Scientist: What surface does this minibinder cover on prefoldin subunit 1 from Hanseniaspora?

Colleague: An exposed strand and the helix beside it. The binder's first strand pairs with the target's, its sheet rests against the target helix, and its own helices cover the strand's other side. Nothing here is measured: structures and binding effects are all computed.

Scientist: Here is the target: MAVTEQDQRELSISQQQLVQLNQQKQLLKLTETELIEKNNKDYIYTGIGKAFFKQNKQDFQKQIKDNTDMIDEHLNAIHKKIDIISKK

And the 81-residue starting binder: SLSLLKLLRRLKYTFYESDDGDEFVVIAIFAGDDDGILKVVVKFSKDFMDAVMDGDDDELDEFLRIILKAIAKKIKKEKKS

Predicted structure:
Amino acid sequence: MAVTEQDQRELSISQQQLVQLNQQKQLLKLTETELIEKNNKDYIYTGIGKAFFKQNKQDFQKQIKDNTDMIDEHLNAIHKKIDIISKK
Amino acid sequence: SLSLLKLLRRLKYTFYESDDGDEFVVIAIFAGDDDGILKVVVKFSKDFMDAVMDGDDDELDEFLRIILKAIAKKIKKEKKS
Repeated sequence: MAVTEQDQRELSISQQQLVQLNQQKQLLKLTETELIEKNNKDYIYTGIGKAFFKQNKQDFQKQIKDNTDMIDEHLNAIHKKIDIISKK
Repeated sequence: SLSLLKLLRRLKYTFYESDDGDEFVVIAIFAGDDDGILKVVVKFSKDFMDAVMDGDDDELDEFLRIILKAIAKKIKKEKKS
């Protein structure tokens, strides 16, 4: 059974999503290493442009975990989609 | 200049005080175009960061300029590799 043009577009989109999500996950891992593991204080500062604020390190770490879990959920869904397309 | 203003509004960074309190460590982590992740680390003296955090606009502008310059240098260096 031949792979359709729509199947090829869906596969390409899914592969791009995998790259982007894995890159986001690597960003989160490096963030944890640099800002959680290397920082001995209980707080961290976050800045956006000229605005910055102090936040609890434990809360920041929880945000990293929650974002990582969300990314893993998306990766699992994309892998299932790719498996379906690849079995054609 | 318009591109620089847009970048300034979107610049995200984090920083923390060193263990001995002598410095602040500023970290910006961002995605490169080719699957790479780029990290910039800039250290500032406590006296300078105290002025920045106290809301001195001239010191805040200098703080952001130094970080942006370090990011630009990192991007240029990675393109040569």

Substitutions are always in the binder, and the partners we name are in the target. What happens with F15E, D19S, I27L and D57W?

Colleague: F15 pairs backbones with target Y45 and packs on Y45 and F52. D19 hydrogen-bonds to N40, I27 touches E34 and L35, and D57 forms a salt bridge with K50. The variant ranks far lower than the start, with no reliable pose. Putting charge into an aromatic cluster is a plausible cause, though nothing isolates it.

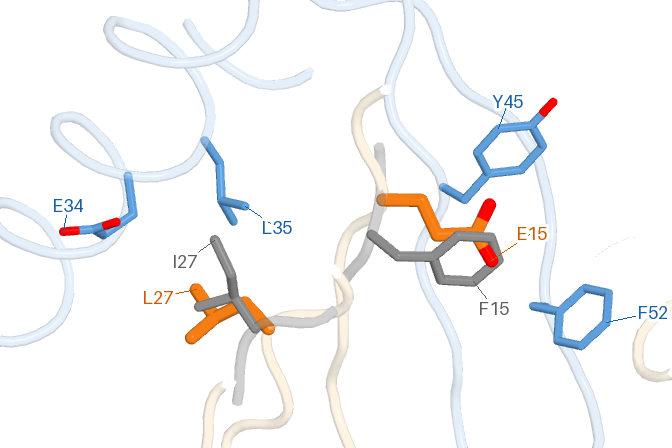
F15E and I27L laid onto the earlier pose, with old side chains gray, new ones orange, and target E34, L35, Y45 and F52 blue. Only one of the repeated predictions is pictured each time, with dashes for its possible hydrogen bonds; the text goes by what most predictions agree on, which may be fewer bonds.

Scientist: How about G32A, G36A, D57N and L64V?

Colleague: G32 grazes target Q23, G36's backbone hydrogen-bonds to it, D57 pairs with K50, and L64 lies on G49 and K50. Predicted binding is essentially unchanged, so the start remains the running best. The Q23 bond and D57 salt bridge disappear, and V64 keeps only K50, suggesting these outer contacts are dispensable.

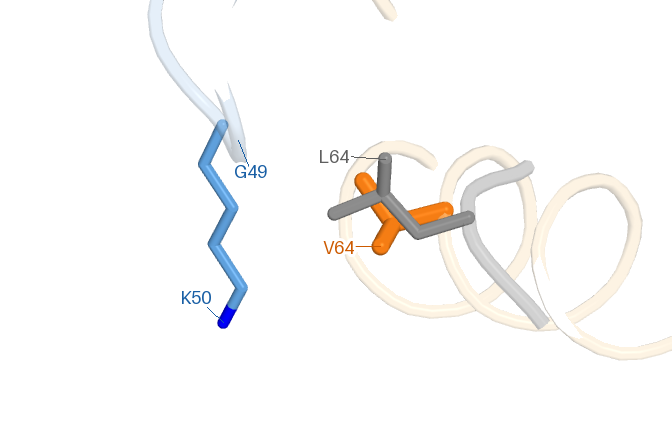
L64V beside target G49 and K50.

Scientist: And T14L with M53A?

Colleague: T14 sits against target L35 and T46, while M53 covers Y45 and F52. Computed binding goes down sharply, and no dependable pose emerges. Alanine may leave the aromatics uncovered, or leucine may fit poorly between target helix and strand.

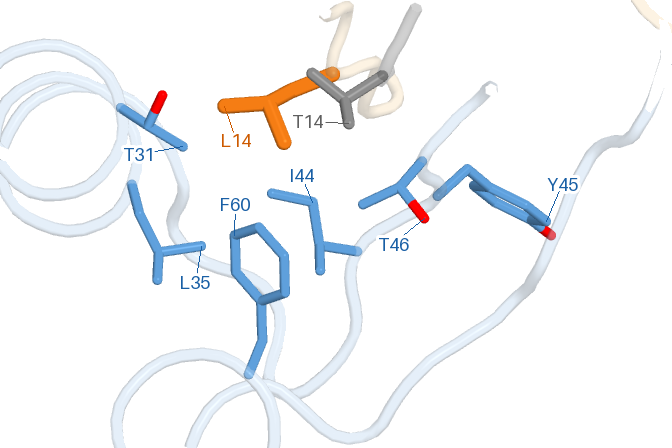
T14L among target T31, L35, I44, Y45, T46 and F60.

Scientist: What about K12A, Y13L, I29L and F30P?

Colleague: K12 leans on target I48. Y13 pairs with G47 and hydrogen-bonds to G49's backbone. I29 contacts L27, L30 and T31, and F30 brushes L27. This set is predicted to be very harmful, leaving the pose uncertain. Proline lacks a backbone NH and could disrupt the binder's second strand, but the other changes may contribute.

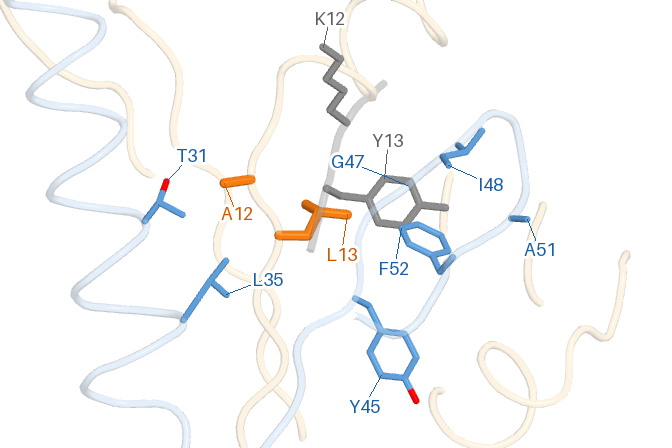
Y13L and K12A near target Y45, G47, I48 and F52.

Scientist: What do L11I, F15H, D19Y and V52I do?

Colleague: L11 shares a backbone hydrogen bond with target G49, F15 lies on Y45 and F52, D19 binds N40, and binder V52 touches target F52. Predicted binding is much weaker, without a credible placement. Histidine, smaller and more polar than phenylalanine, may suit that aromatic patch poorly.

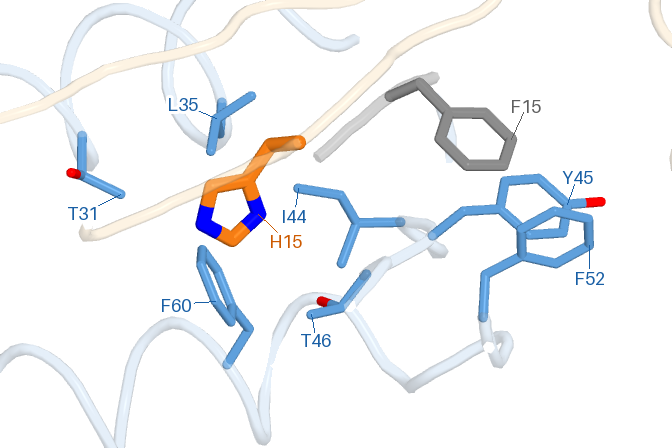
F15H laid onto the earlier pose, near target Y45 and F52.

Scientist: And E17D with I29E?

Colleague: E17 hydrogen-bonds to target Y43, and I29 rests on L27, L30 and T31. The pair ranks lower. D17 touches K41 instead, D19 trades N40 for a salt bridge with K41, and E29 has no lasting contact. A carboxylate probably makes a poor partner for the helix's leucines.

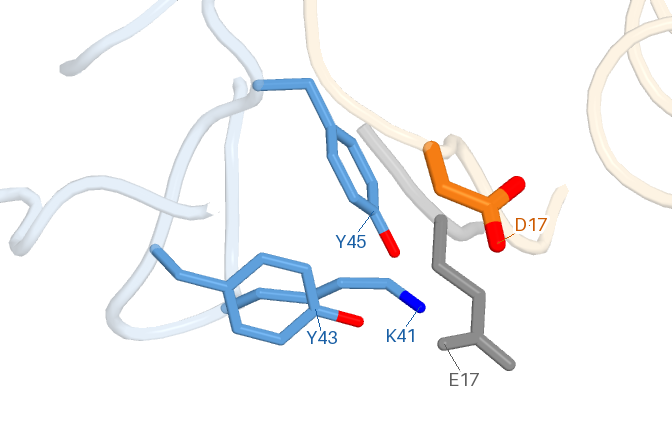
E17D beside target K41, Y43 and Y45.

Scientist: Suppose E17D comes with I27T, I29V and D35N?

Colleague: Besides E17's bond to target Y43, that alters the isoleucines covering the helix from L27 to L35, and D35, which skims V19, Q23 and Q26. Predicted binding is greatly reduced, and the pose is unreliable. Shrinking both isoleucines may remove too much nonpolar surface.

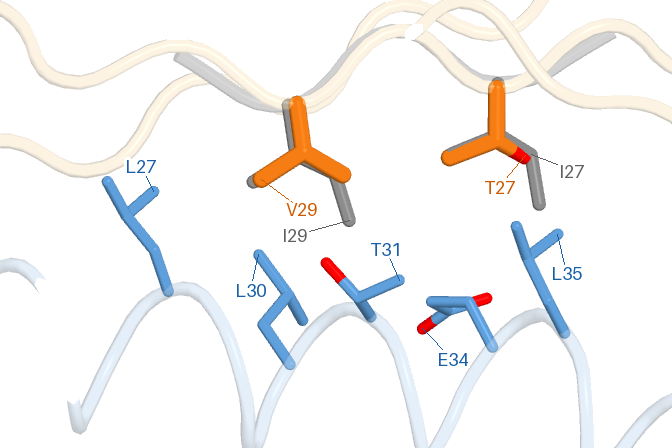
I29V and I27T facing target L27, L30, T31, E34 and L35.

Scientist: What comes of L8M and E17P?

Colleague: L8 only grazes target G49, and E17 has its Y43 bond. Predicted binding is improved, making this the running best. M8 still just grazes G49, while P17 packs on K41 and Y43, and Y16 gains a hydrogen bond to E34's backbone. Some contacts go, including I29's with L27. Proline may seat and stiffen the strand's end, although neither substitution appears alone.

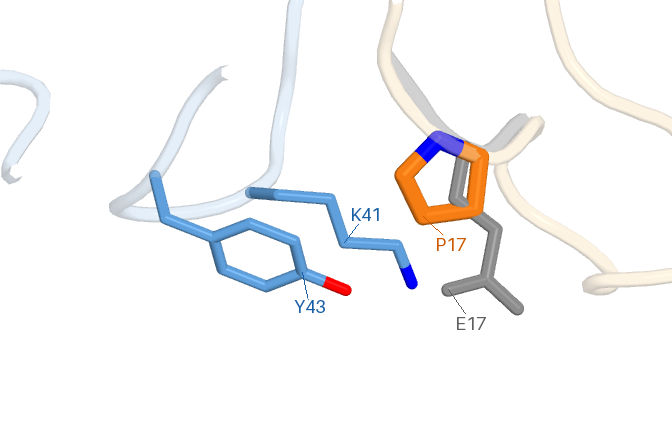
E17P beside target K41 and Y43.

Scientist: From there, M8S and F15H?

Colleague: M8 hardly reaches target G49, whereas F15 lies on Y45 and F52. The variant ranks far lower and has no trustworthy pose. With so little contact at position 8, suspicion again falls on histidine.

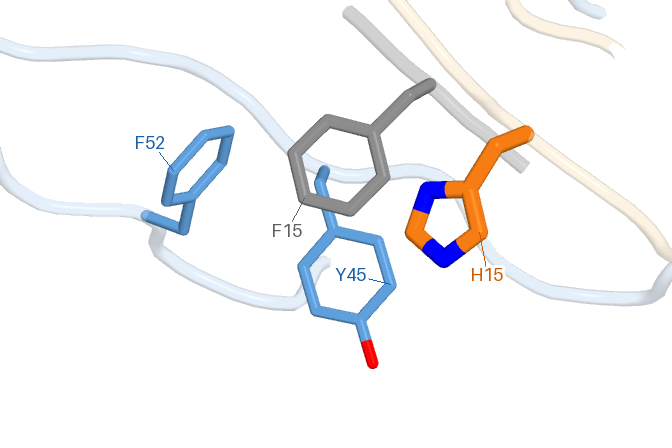
F15H beside target Y45 and F52.

Scientist: How do L11F, F15P, Y16N and K39R fare?

Colleague: L11 and F15 pair with the target strand, Y16 contacts E34, L35 and N39, and binder K39 forms a salt bridge with E34, near the like-charged K38. Computed binding goes down steeply, with no convincing pose. Proline cannot donate a backbone hydrogen bond to Y45, and two aromatic rings leave the strand, either of which could matter.

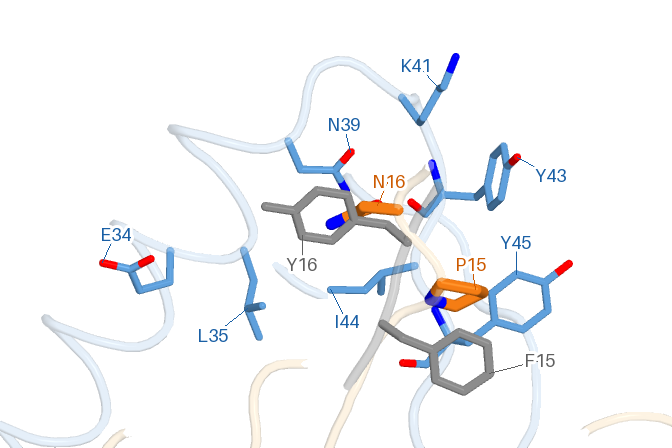
Y16N and F15P laid onto the earlier pose, near target E34, L35, N39 and Y45.

Scientist: And R9A, Y13W, F15Y and I27V?

Colleague: R9 brushes target I48 and G49, Y13 pairs with G47, F15 with Y45, and I27 touches E34 and L35. Predicted binding is far weaker, and the binder sits differently. W13 takes F15's place on Y45 and F52, Y15 moves toward K41, A9 skims T46 and G47, and V27 keeps only E34. The larger rings may favor a slipped strand pairing.

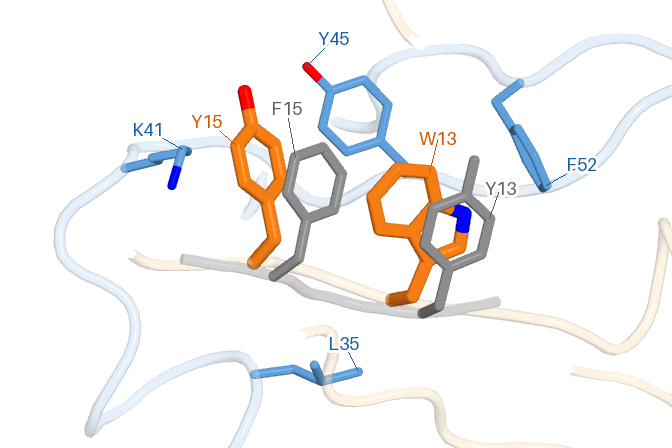
Y13W and F15Y with the old binder laid onto the new pose, near target L35, K41, Y45 and F52.

Scientist: What about F24N, I27Q, I29L and L60M?

Colleague: F24 lightly touches target Y45, I27 meets E34 and L35, I29 meets L30 and T31, and binder L60 lies on K50. These are predicted to be strongly harmful, and the placement becomes doubtful. Isoleucine's branching favors strands, so replacing both may weaken the sheet facing the target helix.

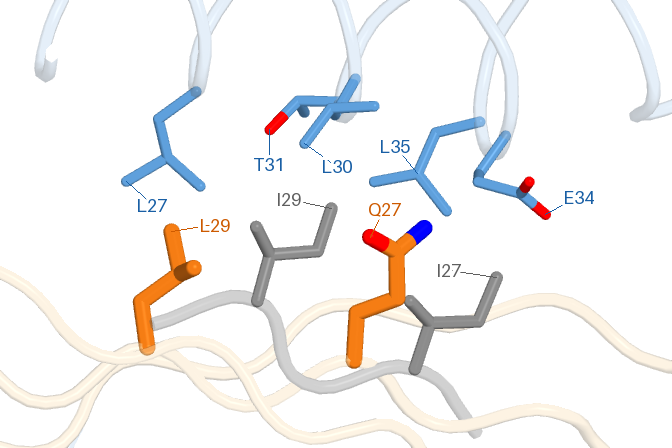
I27Q and I29L opposite target L27, L30, T31, E34 and L35.

Scientist: And L11W with G36L?

Colleague: L11 bonds to target G49 through its backbone, and G36 now barely reaches Q23. The variant ranks much lower, lacking a reliable pose. Those contacts don't explain it; the added bulk might disturb the binder's own fold.

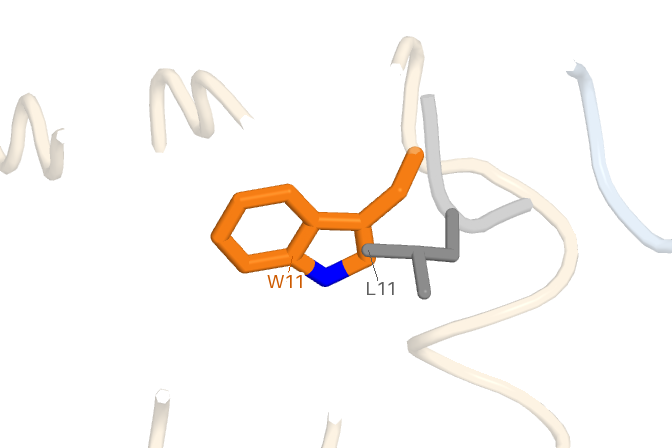
L11W, with no target residue close enough to draw.

Scientist: What happens with M8K, Y13F, T14H and V52A?

Colleague: M8 grazes target G49, and Y13 binds G47 and G49. T14 touches L35, I44 and T46, and binder V52 skims target F52. Computed binding goes up, so all four join the running best. H14 keeps threonine's partners, reaches F60 and hydrogen-bonds to T46. F13 loses the G49 bond but packs on F52, while K8 and A52 remain marginal. Binder F24 also settles on Y45, and L60 on F52. Fuller packing on both sides of the strand probably helps.

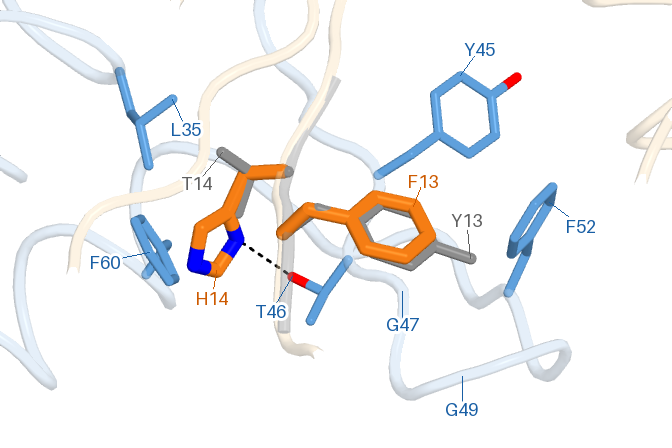
Y13F and T14H among target L35, T46, G47, F52 and F60.

Scientist: Then F13S, Y16Q, D19E and D35Q?

Colleague: F13 covers target G47 and F52, and Y16 contacts E34, L35 and N39. D19 hydrogen-bonds to N40, and D35 to Q23. Predicted binding is severely reduced, with no clear pose. Exchanging two rings for polar side chains likely strips packing from the paired strand.

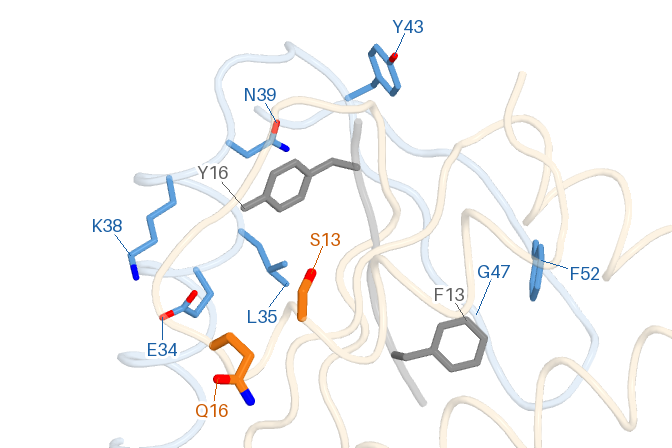
F13S and Y16Q laid onto the earlier pose, near target E34, L35, N39, G47 and F52.

Scientist: How about L11V, H14L, Y16H and I37L?

Colleague: L11 pairs with target G49, H14 fills the space by L35, I44, T46 and F60, Y16 lies along L35 and N39, and I37 touches Q26 and L27. This variant ranks far lower, its pose unresolved. Leucine cannot make the side-chain bond to T46, but threonine lacked that too, so shape or the accompanying changes may matter more.

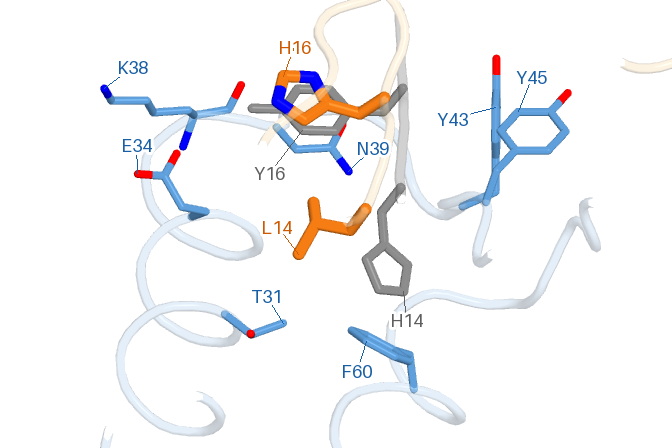
H14L and Y16H near target E34, K38, N39 and F60.

Scientist: And I27V, F30Q, A31P and I67L?

Colleague: I27 packs on target E34 and L35, and the others have no persistent contact. Predicted binding is stronger, and this becomes the running best. V27 keeps both partners, P31 packs on L27, Q30 brushes it, and L67 stays clear. Y16 adds K38, and G36 regains its Q23 bond as D35 loses its side-chain one. Proline's ring may usefully extend coverage of the helix, though the credit cannot be separated.

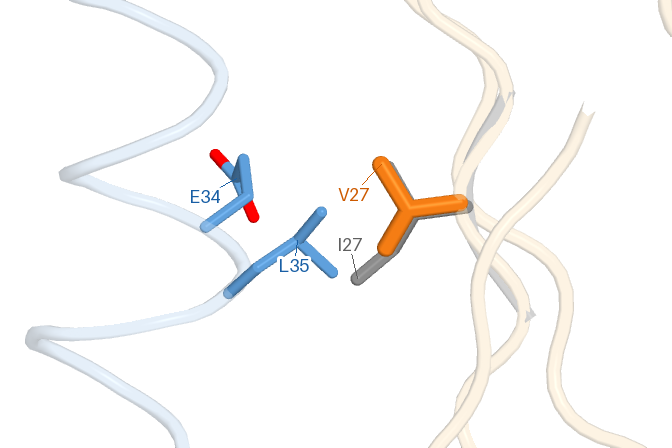
I27V against target E34 and L35.

Scientist: What of F13Y, G36K, D47E and M53L?

Colleague: F13 lies on target G47 and F52, G36's backbone binds Q23, D47 has no regular partner, and M53 covers Y45 and F52. The set is predicted to be about harmless, and the running best stands. Y13 trades F52 for the G49 bond, K36 retains Q23, E47 stays unengaged, and L53 keeps only F52. Either ring seems acceptable at position 13.

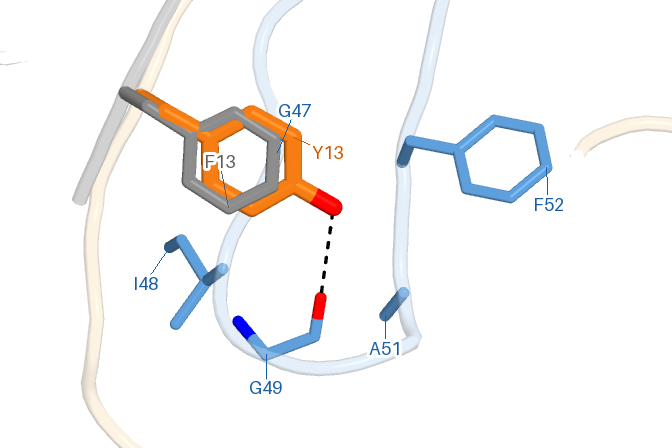
F13Y near target G47, I48, G49, A51 and F52.

Scientist: Which design is best overall?

Colleague: The one carrying L8K, Y13F, T14H, E17P, I27V, F30Q, A31P, V52A and I67L. It ranks far higher than the start, with a confidently predicted interface.

Its sequence is: SLSLLKLKRRLKFHFYPSDDGDEFVVVAIQPGDDDGILKVVVKFSKDFMDAAMDGDDDELDEFLRILLKAIAKKIKKEKKS

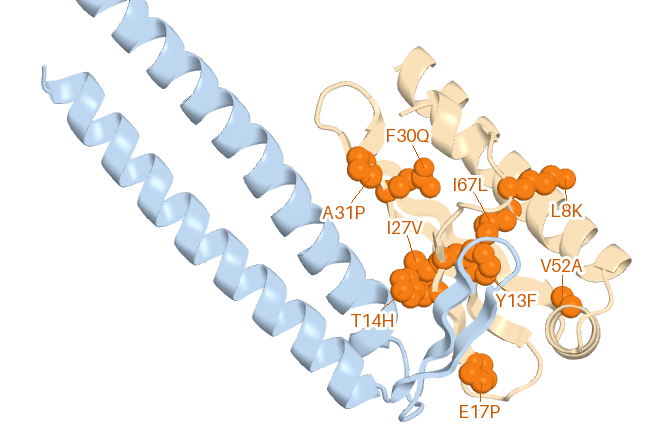
The final complex, with the target pale blue, the binder pale orange, and side chains that differ from the start as orange spheres.

Scientist: So what does this target want from a binder?

Colleague: The predictions favor backbone pairing from binder positions 11, 13 and 15 to target G49, G47 and Y45. Around target Y45 and F52, they favor phenylalanine at 15, phenylalanine or tyrosine at 13, and a sizable nonpolar residue at 53. Histidine at 14 and tyrosine at 16 suit the side facing target L35. The target helix takes isoleucine or valine at 27 and isoleucine at 29 and 37, while prolines fit at 17 and 31. Salt bridges to target E34 and K50 line the rim, though binder D57's looks optional.

They argue against replacing F15, leucine at 14, polar residues at 27 or 29, and enlarging 13 and 15 together. Since substitutions always come in groups, each single-position preference remains an inference.